The starting design is a nanobody modelled against a BLUF domain-containing protein from Planctomycetia, with all three of its binding loops (CDRs) and part of its framework resting on the target. All structures and effects described here come from computation, not from experiment.

Target sequence: MYQRILYTSRATNQISLRNVYDIIHTAHSHNNTLGITGALLFMDGYFIQMLEGLPIAVQTRFARIQRDRRHYDINVRIDEQTTSLAFPLEFMALRAGAEIDPDVLREHRYEPGLPADRYDGEQIKSFMMSCFAEPVLA

Starting nanobody: EVQLQASGGGLVQAGGSLRLSCAASRSLSDLILAGWYRQAPGKQRELVASILGSGSTFYPDSVKGRFAISRDNAENTVYLQMNSLKPEDTAVYYCNTIFGRGRRFWGQGTQVTVSS

Residues are numbered sequentially along each chain, not by an antibody scheme. In CDR1, I32 lies against target S126 and M129, and L33 against target E107. In CDR2, S50 and S56 hydrogen-bond to the target's E107 backbone and Q123 respectively, while L52 meets target H108 and F58 meets target R109.

In CDR3, I98 rests on target S130 and A133, R101 on target A86 and P88, and R103 on target E134 and V136. Binder R104 forms salt bridges with target D101 and E107 and pairs its backbone with that of target E134. Framework residues Y37, L47 and W106 add further contacts, including a hydrogen bond from Y37 to target E107.

## L52F and F58M

Good or bad for binding: L52F with F58M, both in CDR2? Very bad, by prediction. Binder L52 and F58 lie against target H108 and R109, and with the first enlarged and the second stripped of its ring, the variant has no reliable placement on the target. Either substitution could be responsible, and the starting design stays.

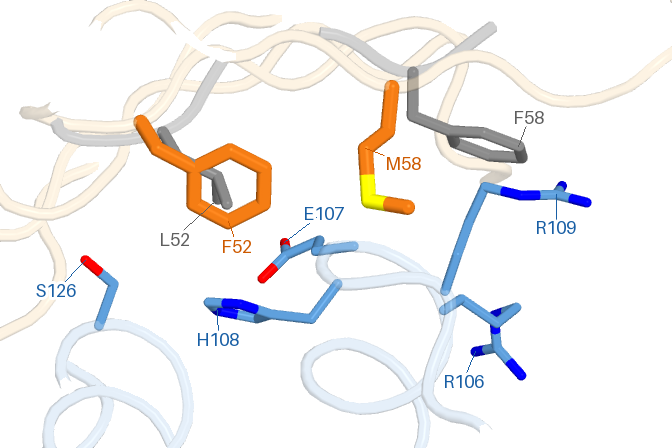
L52F and F58M near target R106, E107, H108 and R109, with old side chains in gray, new ones in orange and target residues in blue. Each close-up shows one of several predicted models, with close polar atoms joined by dashes; the text goes by what most predictions agree on, which may be fewer bonds.

## G102R

How would G102R in CDR3 change the interaction with the target? It is predicted to strengthen it greatly. Glycine only grazes target A133. Arginine lies along target F87, M129, F132 and A133, hydrogen-bonds to the A86 backbone and forms a salt bridge with E90, while its own backbone pairs with that of target E134.

Arginine seems to suit this site because its long hydrocarbon stem covers nonpolar surface while its charged tip reaches polar partners. This variant becomes the best design so far.

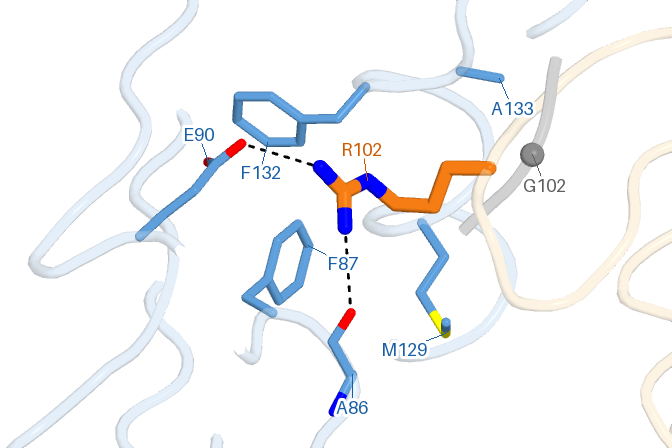
G102R with target A86, F87, E90, M129, F132 and A133.

## F58Y

Is there any binding benefit from F58Y in CDR2? None, it is a predicted liability. Tyrosine keeps the ring's contact with target R109 and also reaches target R106, but binder R102 loses its hydrogen bond to the target A86 backbone. That loss may outweigh the local gain, and the variant is set aside.

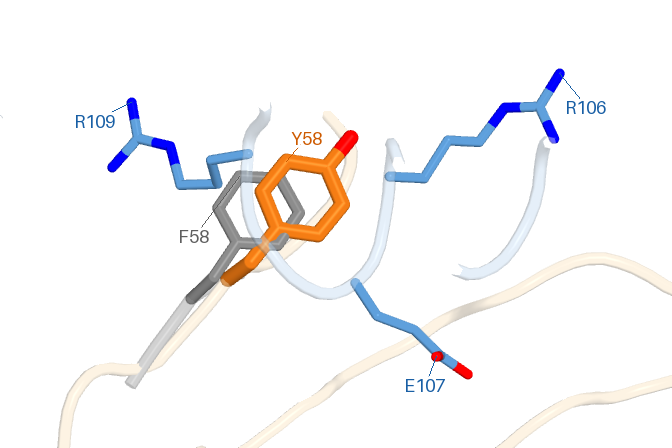
F58Y beside target R106, E107 and R109.

## R101D

Is R101D in CDR3 good or bad for binding? The prediction is very bad. Binder R101 has no persistent target contact in the best design so far, yet swapping its positive charge for a negative one leaves no dependable bound structure. The contacts do not explain this, and the best design so far is unchanged.

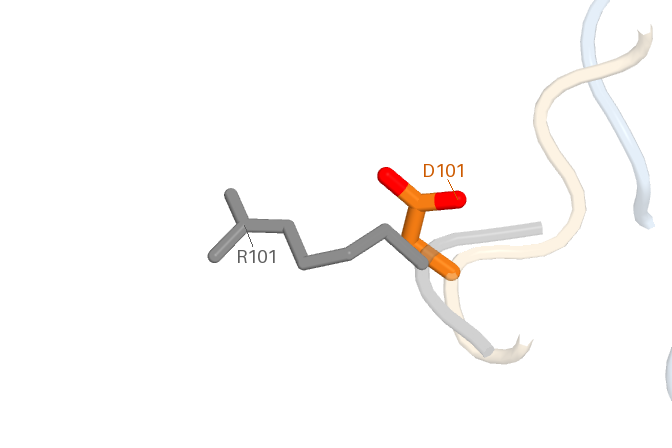
R101D laid onto the earlier design's pose, with no target residue close enough to draw.

## L33S

What would L33S in CDR1 do to the interaction? It likely wouldn't change it, according to the model. Leucine rests on target E107 and H108, whereas the small serine only brushes target S130. The backbone of binder T57 gains a hydrogen bond to target R109, while binder S50 and S56 lose theirs to the target. These changes may roughly cancel, and L33 stays.

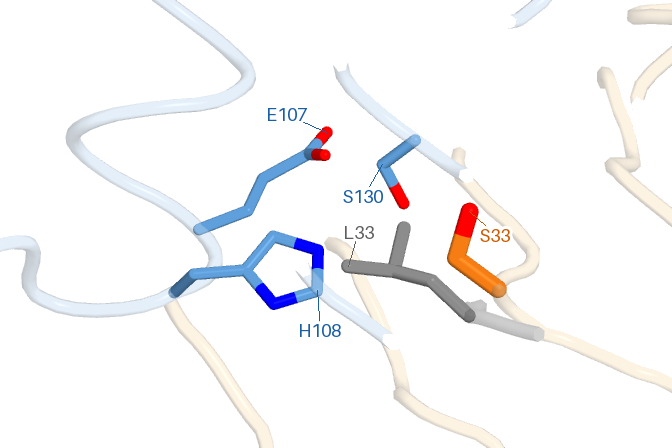
L33S with target E107, H108 and S130.

## L33F and R104Q

Any binding benefit from L33F in CDR1 together with R104Q in CDR3? None, the pair is a large predicted liability, with no convincing fit to the target. Neutral glutamine cannot reproduce the salt bridge from binder R104 to target E107, and phenylalanine may crowd the spot where leucine meets target E107 and H108. The two effects cannot be separated, and neither substitution is kept.

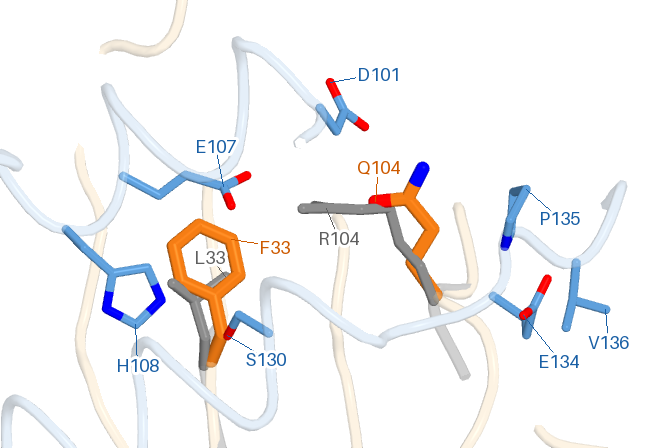
L33F and R104Q laid onto the earlier design's pose, near target D101, E107, H108, E134 and V136.

## I32L

Good or bad for binding: I32L in CDR1? Very bad in the model. Isoleucine sits against S126 and M129 on a target helix, and with leucine the nanobody cannot be placed with confidence. The two side chains have the same size but branch at different carbons, which suggests that shape matters here as well as hydrophobicity. I32 stays.

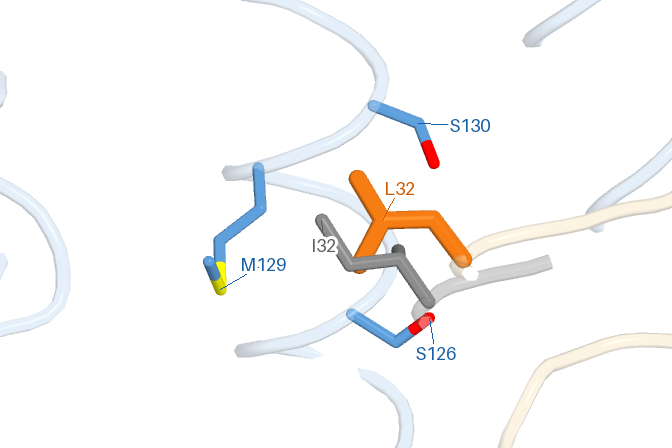
I32L beside target S126, M129 and S130.

## R102M

How would R102M in CDR3 change the interaction? It is expected to weaken it sharply, and no trustworthy pose emerges. Methionine could in principle cover target F87, M129 and F132, but it cannot replace arginine's salt bridge to target E90 or donate a side-chain hydrogen bond. A long nonpolar chain alone appears insufficient, so R102 is retained.

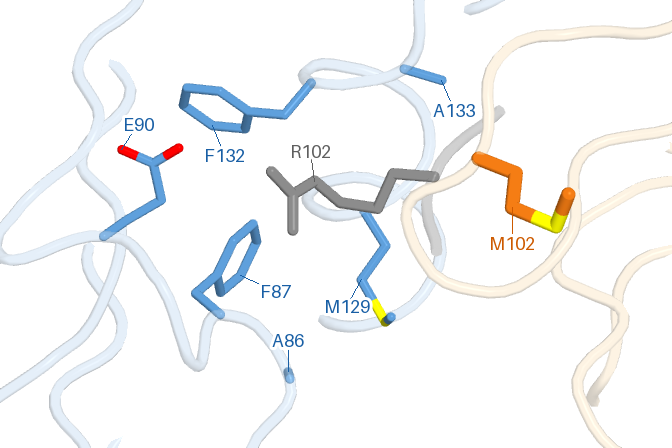
R102M among target A86, F87, E90, M129, F132 and A133.

## F58Y and R101D

Does binding benefit from F58Y and R101D together? Yes, there is a predicted benefit. The ring at binder position 58 moves from target R109 to R106, while binder D101, like the arginine before it, has no lasting contact. The backbone of binder T57 gains a hydrogen bond to target R109, and binder R102 gains one to the target F132 backbone. Binder L47 leaves target R106, and binder S50 and S56 lose their hydrogen bonds.

Each substitution is unfavorable alone, so the gain belongs to the pair, perhaps through a small resettling of the interface. This variant, which also carries G102R, becomes the best design so far.

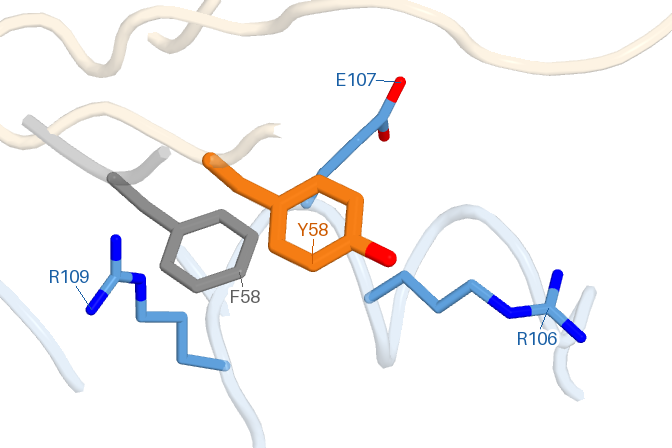
F58Y with target R106, E107 and R109.

## L33A and L52F

Are L33A in CDR1 and L52F in CDR2 good or bad for binding? Together they are predicted to be very bad. Both leucines touch target H108, and shrinking one while enlarging the other leaves the binding mode uncertain. Since position 33 tolerates serine in an earlier variant, L52F is the likelier cause, although it is not tested alone. Both leucines stay.

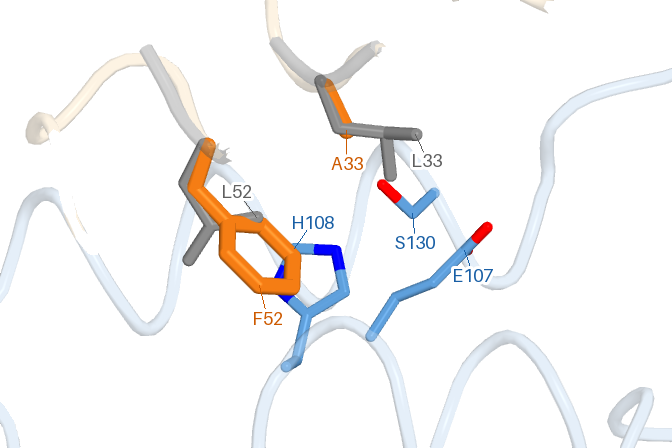
L33A and L52F laid onto the earlier design's pose, near target E107, H108 and S130.

## L52R

How would L52R in CDR2 affect the interaction? It would weaken it greatly, by prediction. Arginine keeps the contact with target H108 and adds a hydrogen bond to the target E107 backbone. Binder L47, S50 and Y58 also gain contacts, while binder T57 loses its bond to target R109.

These contacts do not account for so large a drop. One possibility is that a positive charge is costly near target H108 and R109. The substitution is dropped.

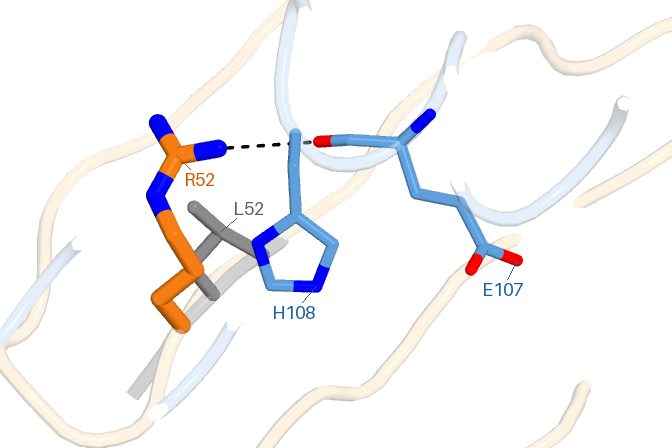
L52R beside target E107 and H108.

## R103V and F105K

Any binding benefit from R103V with F105K in CDR3? No benefit and no harm are predicted. Both original residues lean on target V136. Lysine maintains that contact, while valine only skims target E134 and V136. Elsewhere, binder L47 picks up target D103 and binder L33 lets go of target H108. These two side chains appear fairly replaceable, but the variant is not carried forward.

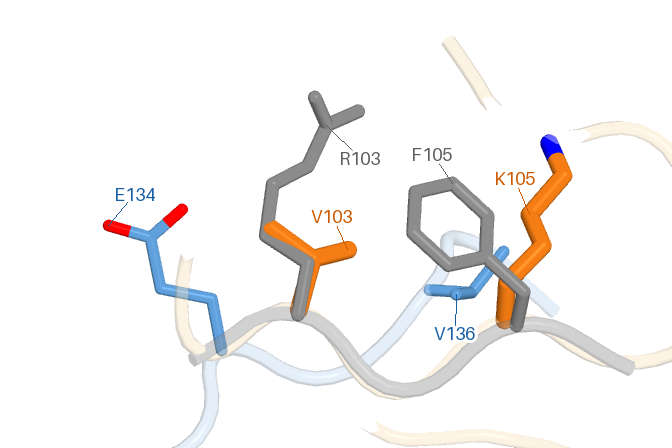
R103V and F105K with target E134 and V136.

## G100I and R102K

Good or bad for binding: G100I with R102K in CDR3? Very bad, as computed. Isoleucine makes fuller contact with target M129 than glycine does, and lysine still reaches target A86, F87 and M129. However, position 102 loses its salt bridge to target E90 and its hydrogen bonds to the target F132 and E134 backbones.

Lysine's single amino group probably cannot replace arginine's broad, flat tip, though losing a flexible glycine may also hurt. Neither substitution is kept.

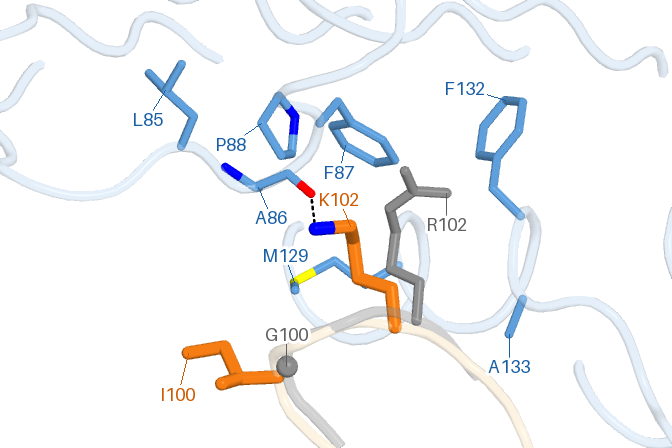
G100I and R102K near target A86, F87, M129, F132 and A133.

## S50M

What would S50M in CDR2 do to the interaction? It is modelled to weaken it severely. Serine sits against target E107, and the methionine variant finds no well-defined position on the target. There is probably too little room for a long side chain here, so S50 stays.

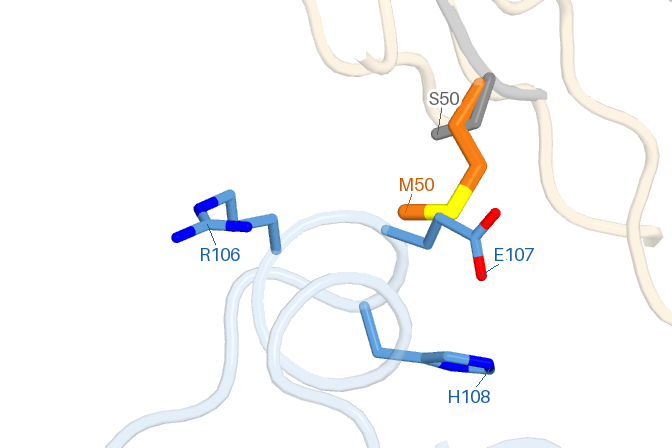
S50M laid onto the earlier design's pose, beside target R106, E107 and H108.

## L33E and S56K

Is there a binding benefit from L33E in CDR1 with S56K in CDR2? None, they are a major predicted liability. Glutamate trades leucine's contacts with target E107 and H108 for a hydrogen bond to target S130. Lysine forms a salt bridge with target D101, where serine has no regular partner.

The nanobody also shifts, and its I32, Y37 and S50 lose their packing against target S126, D103 and E107 respectively. Repulsion from target E107 or the pull of the new salt bridge could drive the move. The variant is set aside.

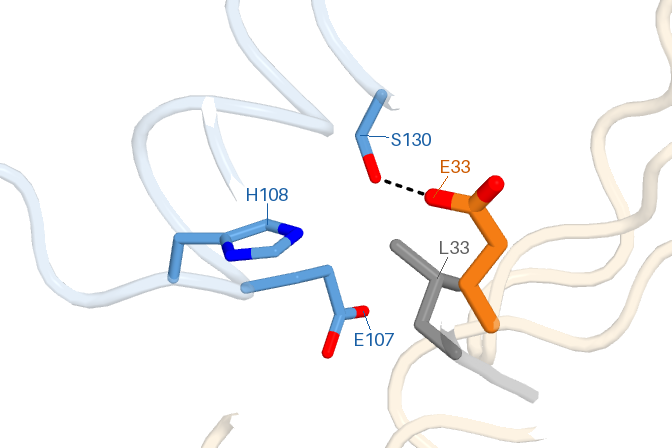
L33E with target E107, H108 and S130.

## Y58D and R104K

Are Y58D in CDR2 and R104K in CDR3 good or bad for binding? The pair is predicted to be very bad. Aspartate gives up the ring's contact with target R106 for a salt bridge with target R109. Lysine preserves the backbone pairing with target E134 and V136 but loses the salt bridge to target E107. The new ion pair apparently fails to repay one or both losses, and neither substitution is kept.

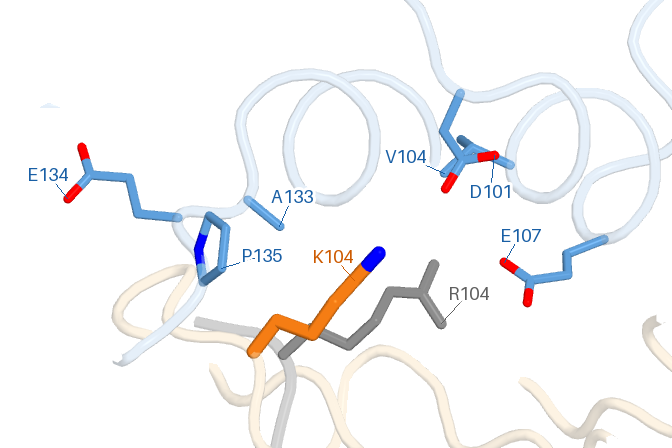
R104K near target D101, V104, E107 and E134.

## F99Y

How would F99Y in CDR3 change the interaction? It is predicted to weaken it. Neither ring makes sustained contact with the target, so the contacts offer no explanation. The added hydroxyl might disturb the shape of the loop, and F99 stays.

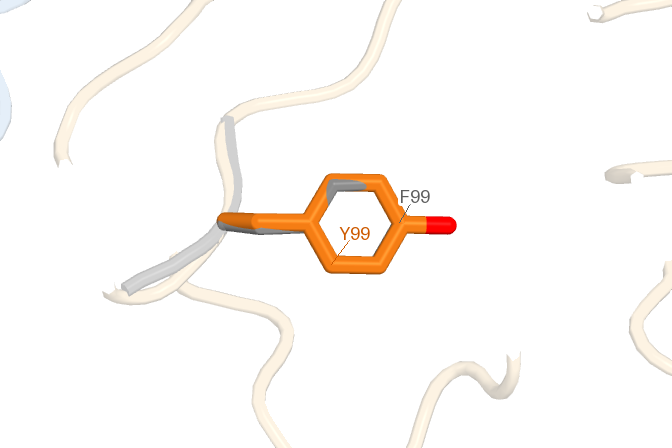
F99Y, with no target residue close enough to draw.

## L52A and R104K

Any binding benefit from L52A in CDR2 with R104K in CDR3? None, the model shows a large liability and no credible bound arrangement. Alanine may be too short to cover target H108 as leucine does, and lysine may again miss the salt bridge to target E107. Their separate shares are unknown, and the variant is dropped.

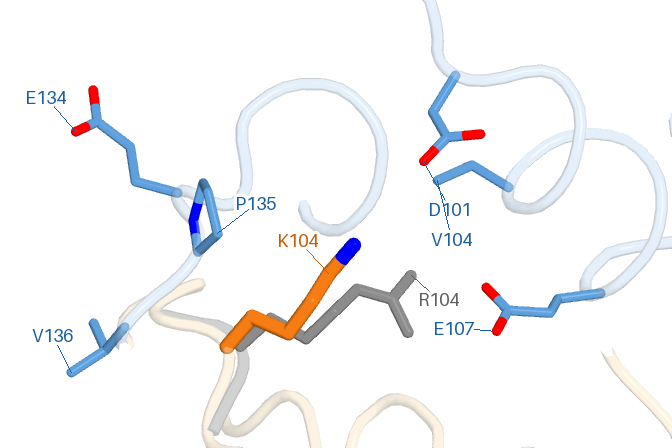
R104K laid onto the earlier design's pose, near target D101, E107, E134 and V136.

## The final design

The best design overall carries F58Y, R101D and G102R. It is predicted to bind far better than the starting design, with moderate confidence in the modelled interface.

Final sequence: EVQLQASGGGLVQAGGSLRLSCAASRSLSDLILAGWYRQAPGKQRELVASILGSGSTYYPDSVKGRFAISRDNAENTVYLQMNSLKPEDTAVYYCNTIFGDRRRFWGQGTQVTVSS

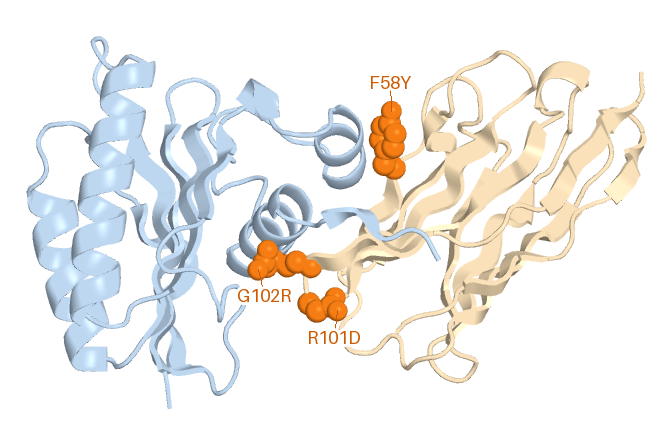
The whole final complex, with the target in pale blue, the binder in pale orange and the side chains from F58Y, R101D and G102R as orange spheres.

## What this target wants from a binder

Above all, the predictions favor arginine at binder position 102, where it covers target F87 and M129, pairs with target E90 and hydrogen-bonds to the nearby target backbone. They also appear to favor arginine at binder position 104, linking target E107 to the strand at E134 and V136, although it is only ever replaced alongside another residue.

Around these anchors, the favored binder has isoleucine at 32 against target S126 and M129, a small serine at 50 against target E107, and leucine at 52 against target H108. Tyrosine at 58 and aspartate at 101 are favored only together, and phenylalanine is preferred to tyrosine at 99. There is some freedom at 103 and 105, and serine is tolerated at 33.

The predictions argue against methionine at 102, bulk at 50, altered branching at 32 and a positive charge at 52. They give no support for using lysine in place of either anchoring arginine, or for gaining a salt bridge at the expense of existing packing.